# Mutating a minibinder against a 4'-phosphopantetheinyl transferase domain

The target is a 4'-phosphopantetheinyl transferase domain-containing protein, or possibly one domain of it. The site consists mostly of β-strands, with which the strands of a 66-residue minibinder pair through backbone hydrogen bonds.

Target sequence: MTHCPGLRAAAVASSSAFGGIGIDAEPHEVLPPEAVELILLPAEQQAVAQLEAEDPSIAWHKLIFSAKESVFKTWFPLARKWLDFLECEITIDQQARTFSAHLLRTDTLHQGVDLSQITGTWMAEGPVGQGLLATAITVRSN

Starting binder: MKNKVFVFKEGDVTLYLFIFVDKNADKVEELIKKSDKEAIEELQKLHGITIEGAEDFKVVGFFEVN

Backbone model:
Amino acid sequence: MTHCPGLRAAAVASSSAFGGIGIDAEPHEVLPPEAVELILLPAEQQAVAQLEAEDPSIAWHKLIFSAKESVFKTWFPLARKWLDFLECEITIDQQARTFSAHLLRTDTLHQGVDLSQITGTWMAEGPVGQGLLATAITVRSN
Amino acid sequence: MKNKVFVFKEGDVTLYLFIFVDKNADKVEELIKKSDKEAIEELQKLHGITIEGAEDFKVVGFFEVN
């Protein structure tokens, strides 16, 4: 609930046609344990255990949170509807630095854009406790 | 913390995320009022980078990093 003071950011992208875009950046910090059940699905919690075993320097729960923020920021301008954290399942590809999002809803076609399966990219600075995490989604127009 | 730039590539889309710190945080208010071309020129100067093909880029948003 209480957040650190935020930094300001500007996003610039190549002028390819976009059906949607969503971007998020967070302090690279551990997600509060009490938030995990509210934000991550059980399958995501299991996946984080494996990711942590492979690279404990990244706050993987927080990265999933950021990915879901990017999904919401992509979704809301198009759907104009609420999307719950637990209606979105994030799968992280650690080596490619990508992620995919599967929406656990049936109403995913909006303004000619199918939002049921979304892909994005992520980055993490430094080890947990330092720097920023960031996620970005771009969705093409039909 | 210094001004930072993250670069994301997916397919043929390249996205630059410019993070502002210190007194430069107030620059966002100035950049919102500029044309895309002018804002992108200033972002390159403020962050010390050059975007190849900058004329083909658009400002897609401004936000607060939480």

All structures and outcomes here are computed predictions, not measurements. Each step mutates the parent sequence, meaning the best binder so far.

## Step 1: Asp22Gly and Glu64Asp

Are Asp22Gly and Glu64Asp predicted to help, hurt or be neutral?

Result: They hurt greatly, and the parent sequence stays. In the starting binder, Asp22 has no steady target contact and Glu64 rests against target Gly6. The variant cannot be placed reliably, so contacts do not explain the loss.

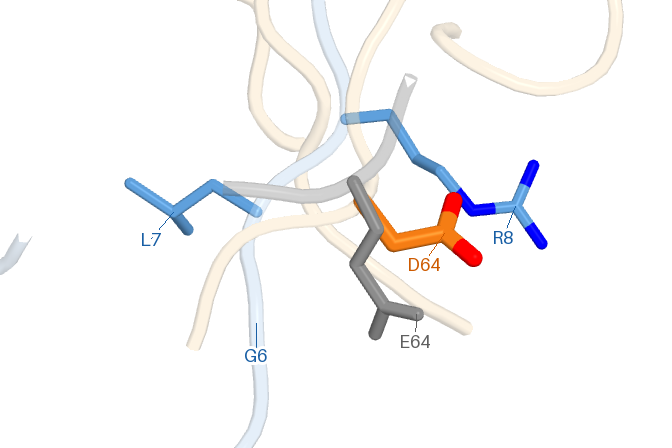
Glu64Asp, overlaid on the parent's pose near target Gly6, Leu7 and Arg8, with the old side chain gray, the new one orange and target residues blue. Dashes in these pictures mark polar contacts in a single prediction; the text follows the consensus of the predictions, so the two can differ.

## Step 2: Phe8Met and Phe62Tyr

Do Phe8Met and Phe62Tyr make predicted binding tighter or looser?

Result: Tighter, and this becomes the parent sequence. Binder Met8 covers the same patch as the phenylalanine, target Thr121 to Met123 and Ala134 to Ala136. Binder Tyr62 keeps target Ala10 and adds Arg8, while binder Asp22 gains a backbone hydrogen bond to target Gly6. Flexible methionine may fit its patch better, but this step isolates neither mutation.

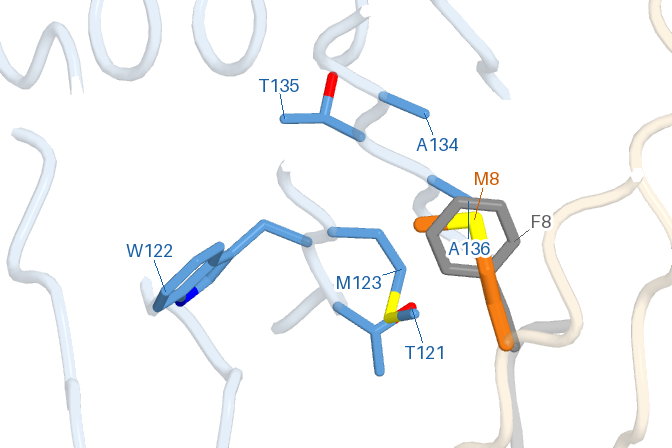
Phe8Met beside target Thr121 to Met123 and Ala134 to Ala136.

## Step 3: Glu10Phe and Asp22His

Do Glu10Phe and Asp22His weaken or strengthen modelled binding?

Result: They weaken it sharply and are dropped. In the parent, Glu10 touches target Gly120 and Thr121, while Asp22 meets target Pro5 and Gly6 and forms a salt bridge with Arg8. Losing that charge pair may matter, but the variant has no reliable placement to confirm it.

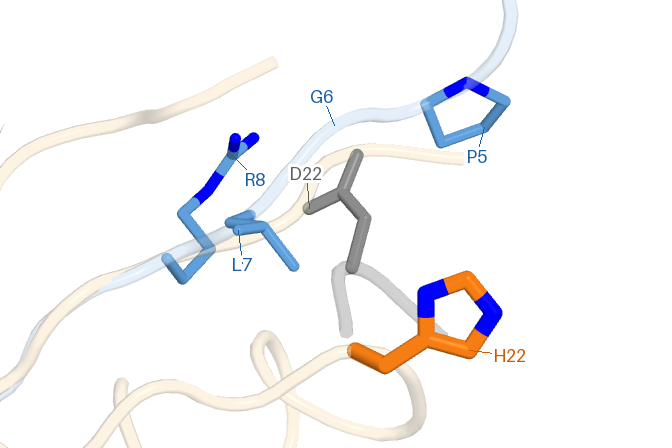
Asp22His, overlaid on the parent's pose near target Pro5 to Arg8.

## Step 4: Tyr16Gln and Glu64Val

Are Tyr16Gln and Glu64Val expected to make the binder stickier?

Result: No, it is predicted to be far less sticky, and neither is kept. Binder position 16 retains its backbone hydrogen bond to target Val12. Binder Val64 still touches target Arg8 but cannot form glutamate's salt bridge, a plausible part of the cost.

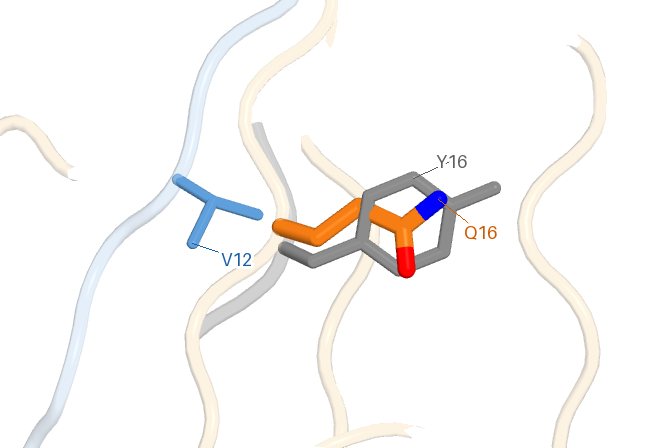
Tyr16Gln beside target Val12.

## Step 5: Met8Val and Val60Tyr

How do Met8Val and Val60Tyr rate in the prediction: helpful, harmful or neutral?

Result: Very harmful, so the parent sequence stays. Of methionine's broad patch, binder Val8 reaches only target Thr121, and binder Phe6 shifts toward the vacated surface, leaving target Glu125 and Leu132. Binder Tyr60 trades target Val12 and Ala13 for Phe18. Valine seems too short for position 8, though both mutations may contribute.

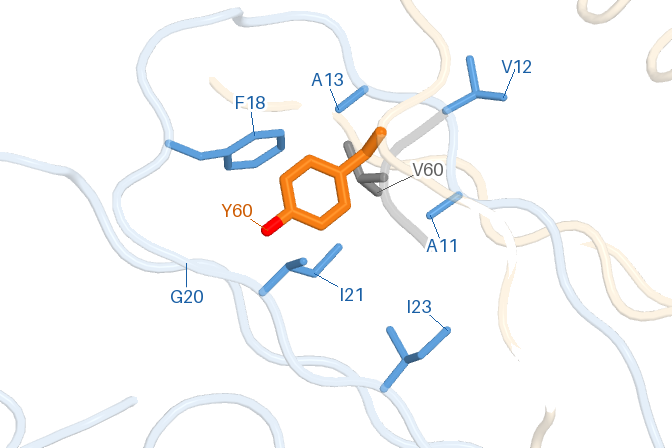
Val60Tyr among target Ala11 to Ala13, Phe18 and Ile21.

## Step 6: Gly61Arg and Phe63Glu

Is the variant with Gly61Arg and Phe63Glu modelled as tighter or looser than its parent?

Result: Far looser, and it is discarded. Binder Arg61 adds contacts with target Ile21 and Ile23. Binder Glu63 gains a salt bridge to target Lys73 but loses the ring's packing against Ala9, Asp24 and Ala25. The new charges probably suit this largely nonpolar surface poorly.

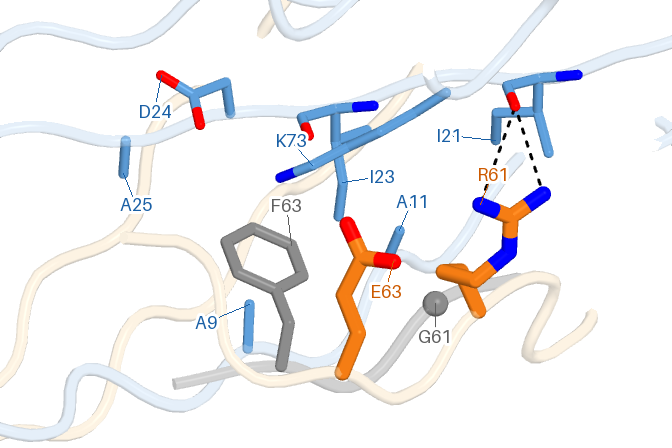
Gly61Arg and Phe63Glu near target Ala9, Ile21, Ile23 and Lys73.

## Step 7: Asp22Tyr and Val65Trp

Is computed binding weaker or stronger with Asp22Tyr and Val65Trp?

Result: Much weaker, and both are dropped. Binder Tyr22 only grazes target Pro5 and Leu7, giving up the Arg8 salt bridge and the Gly6 backbone bond. Binder Trp65 exchanges target Arg8 and Glu26 for Pro27. Lost charge pairing and added bulk are both possible causes.

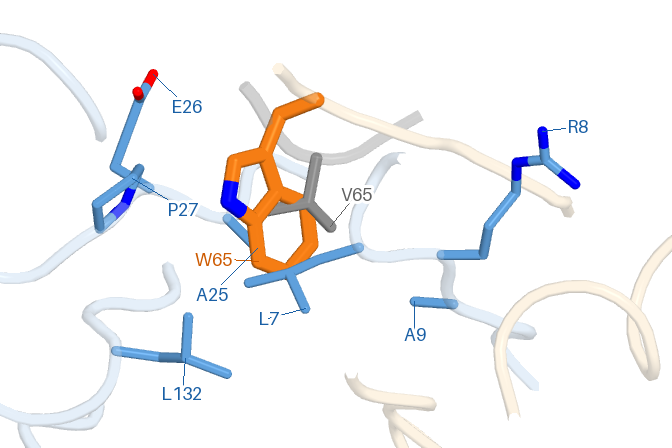
Val65Trp near target Leu7, Arg8 and Ala25 to Pro27.

## Step 8: Tyr16Arg and Val60Met

Should we expect a stickier binder from Tyr16Arg and Val60Met?

Result: No, predicted binding falls steeply, and the parent sequence stands. Both positions keep their backbone bonds. Binder Arg16 adds packing against target Val12 and binder Met60 reaches target Phe18, while binder Tyr62 loses target Ala10. These modest changes do not explain so large a fall.

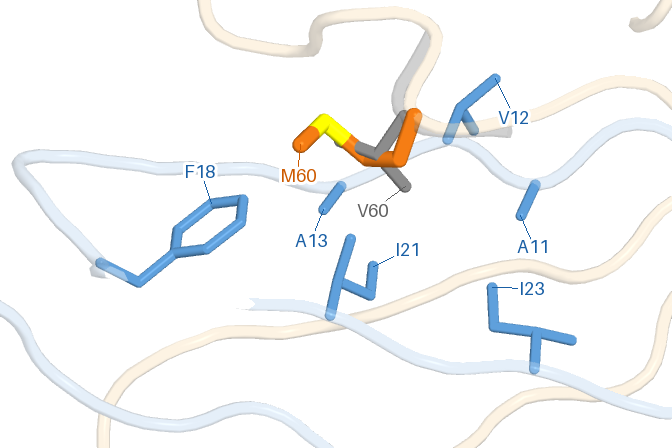
Val60Met among target Ala11 to Ala13, Phe18 and Ile21.

## Step 9: Val13Ala and Val65Asp

Do Val13Ala and Val65Asp help, hurt or leave predicted binding alone?

Result: They hurt badly and are set aside. Binder Ala13 still touches target Phe18. Binder Asp65 keeps its backbone bond to target Leu7 but loses valine's packing and sits close to target Asp24 and Glu26, whose negative charges probably repel it.

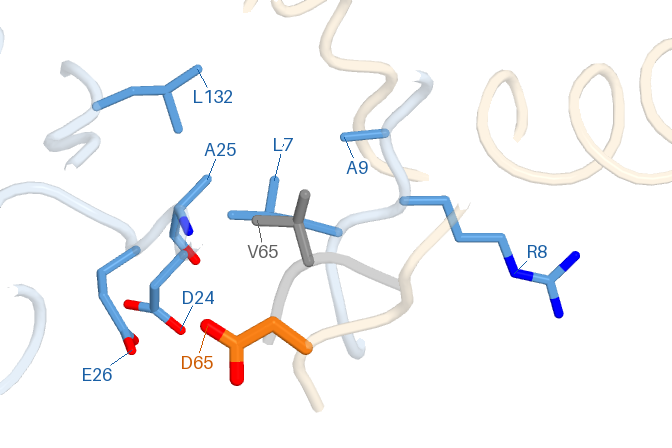
Val65Asp near target Leu7, Asp24 and Glu26.

## Step 10: Thr14Ile and Tyr62Phe

Is modelled binding tighter or looser with Thr14Ile and Tyr62Phe?

Result: Neither; predicted affinity is about the same, and the parent sequence stays. Binder position 14 bonds to target Ser14 through its backbone with either side chain. Binder Phe62 keeps target Ala10 but loses Arg8. This reversal hints that Met8 drove the gain in step 2, although Ile14 could be masking a cost.

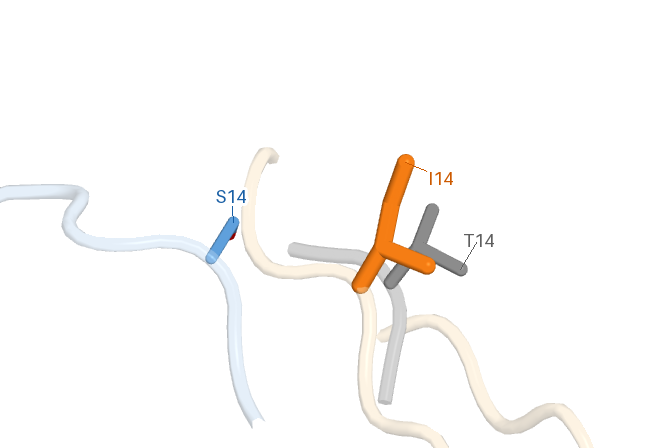
Thr14Ile beside target Ser14.

## Step 11: Phe6Tyr and Val65Arg

Do Phe6Tyr and Val65Arg weaken or strengthen predicted binding?

Result: They weaken it greatly, and neither is kept. Binder Tyr6 gains a hydrogen bond to target Glu125 but loses Ala134. Binder Arg65 leaves target Arg8, Ala25 and Glu26 for Gly6 and Pro27. The more polar side chains may be poor substitutes for close nonpolar packing.

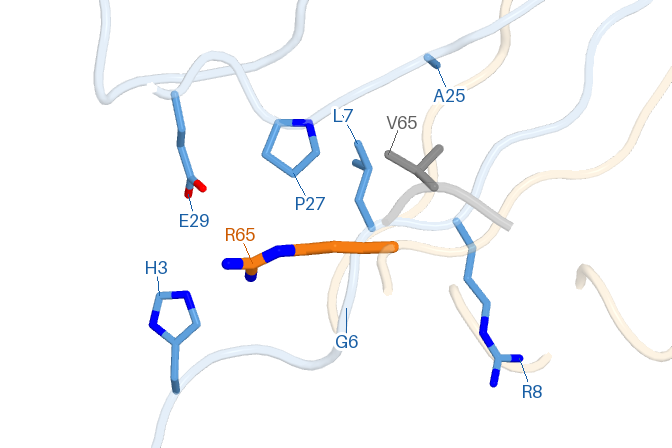
Val65Arg near target Gly6 to Arg8, Ala25 and Pro27.

## Step 12: Val60Tyr and Phe63Leu

Are Val60Tyr and Phe63Leu likely to make the modelled binder stickier?

Result: No, it is predicted to be less sticky, and both are dropped. Binder Tyr60 reaches target Phe18 at the expense of packing against Ala11 and Val12. Binder Leu63 keeps its backbone bond but none of the ring's packing against target Ala9 and Ile23 to Ala25, suggesting that being nonpolar is not enough here.

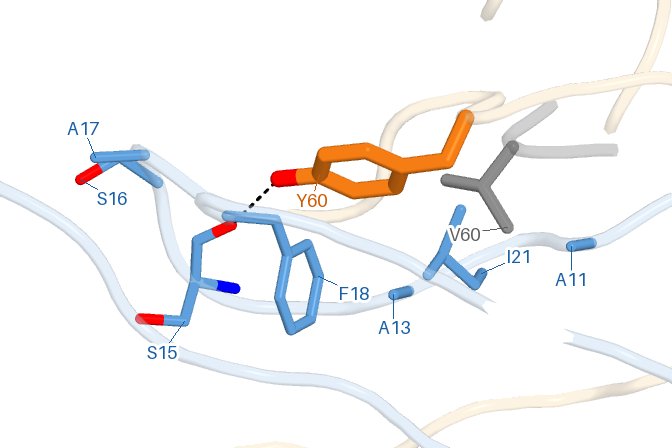
Val60Tyr near target Ala11, Ala13, Phe18 and Ile21.

## Step 13: Ile19Glu and Asp22Leu

Do Ile19Glu and Asp22Leu rate as helpful, harmful or neutral for computed binding?

Result: Harmful, so the parent sequence stays. Binder Glu19 keeps target Leu7 but loses Leu132. Binder Leu22 touches target Pro5, Gly6 and Arg8 without aspartate's salt bridge or backbone bond. The pair apparently puts a charge among nonpolar neighbours while removing one that has a partner.

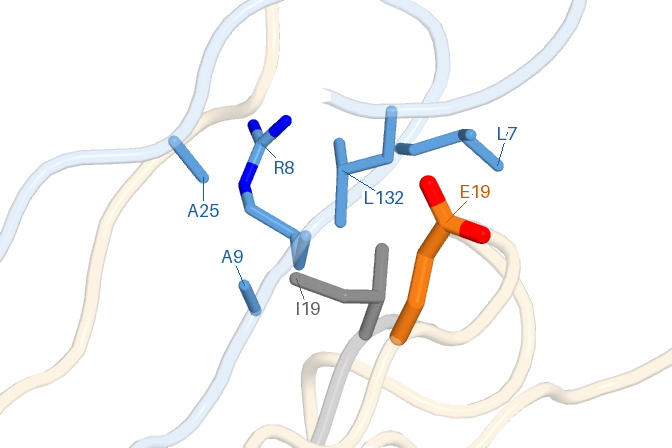
Ile19Glu near target Leu7, Ala9 and Leu132.

## Step 14: Leu15Ile and Glu64Asp

Do Leu15Ile and Glu64Asp give a tighter or looser predicted binder?

Result: Tighter, and this becomes the parent sequence. Binder Ile15 still meets target Ile23, and binder Asp64 preserves the salt bridge to target Arg8. Binder Val13 and Val65 gain target Thr138 and Pro27 respectively, while binder Phe6 loses target Ala134. A subtle improvement in fit is plausible, though neither mutation is isolated. Glu64Asp also appears in step 1, which points to Asp22Gly as the problem there, albeit in a different parent.

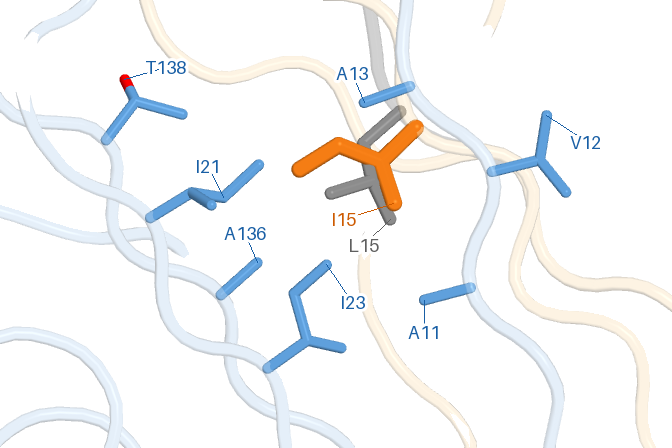
Leu15Ile among target Ala11, Ala13, Ile21, Ile23 and Thr138.

## Step 15: Glu10Tyr and Val21His

Does modelled binding weaken or strengthen with Glu10Tyr and Val21His?

Result: It weakens sharply, and neither is kept. In the parent, Glu10 lies against target Gly120 and Thr121, and Val21 only brushes target Gly6 and Leu7. The variant's position is too uncertain for contacts to supply a reason.

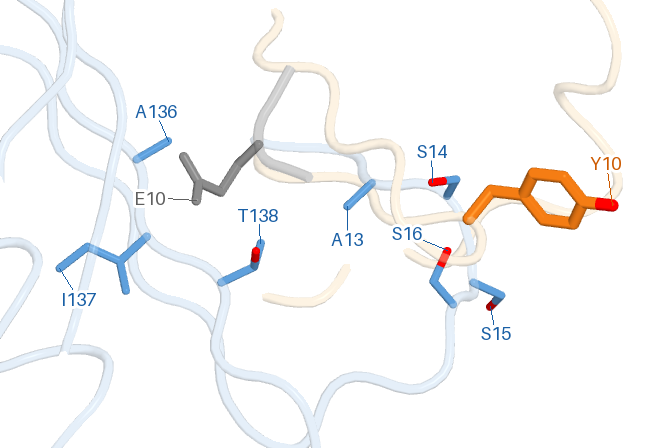
Glu10Tyr, overlaid on the parent's pose near target Ala13 to Ser16 and Ala136 to Thr138.

## Step 16: Glu10Lys and Tyr16Glu

Are Glu10Lys and Tyr16Glu expected to make the binder stickier?

Result: No, it is predicted to be far less sticky, and the parent sequence stands. One mutation reverses a charge beside target Gly120 and Thr121, and the other adds a charge where the binder's backbone pairs with target Val12. No dependable complex emerges, so the cause remains open.

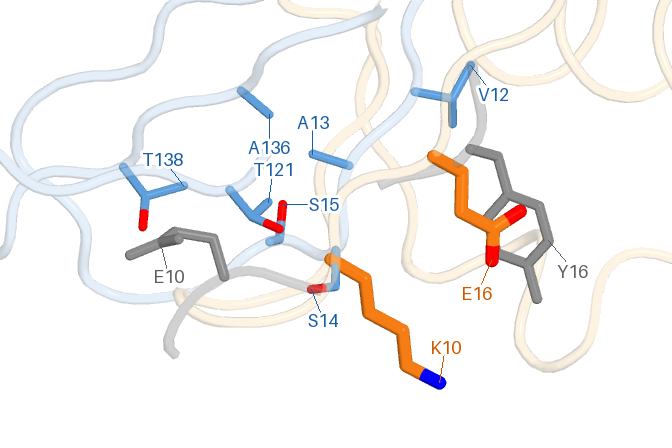
Glu10Lys and Tyr16Glu, overlaid on the parent's pose near target Val12 to Ser15, Thr121 and Thr138.

## Which design comes out best?

The design from step 14, carrying Phe8Met, Leu15Ile, Phe62Tyr and Glu64Asp. It is predicted to bind far better than the start, with a confidently modelled interface.

Final binder: MKNKVFVMKEGDVTIYLFIFVDKNADKVEELIKKSDKEAIEELQKLHGITIEGAEDFKVVGYFDVN

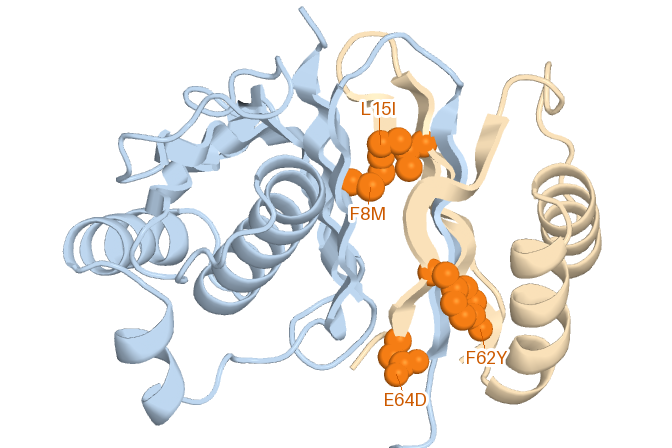
The final complex, with the target pale blue, the binder pale orange and side chains that differ from the start as orange spheres.

## What does this target want from a binder?

The predictions favor a binder whose second and third strands pair along the target backbone from Leu7 to Ser14, with well-fitted nonpolar side chains alongside. On the binder, that means methionine at 8 to span the patch around target Met123 and Ala134, isoleucine at 15 and 19, phenylalanine at 6 and 63, and compact valines at 60 and 65. They also favor acidic residues at binder positions 22 and 64, both pairing with target Arg8. Binder positions 14 and 62 appear more tolerant.

Because mutations come in pairs, these preferences are inferences. The predictions disfavor removing the acids beside target Arg8, enlarging binder positions 60 or 65, and placing charges on nonpolar patches or an acid near target Asp24 and Glu26. Every variant replacing binder Glu10 or Tyr16 also fares far worse, for unclear reasons, so both are best retained.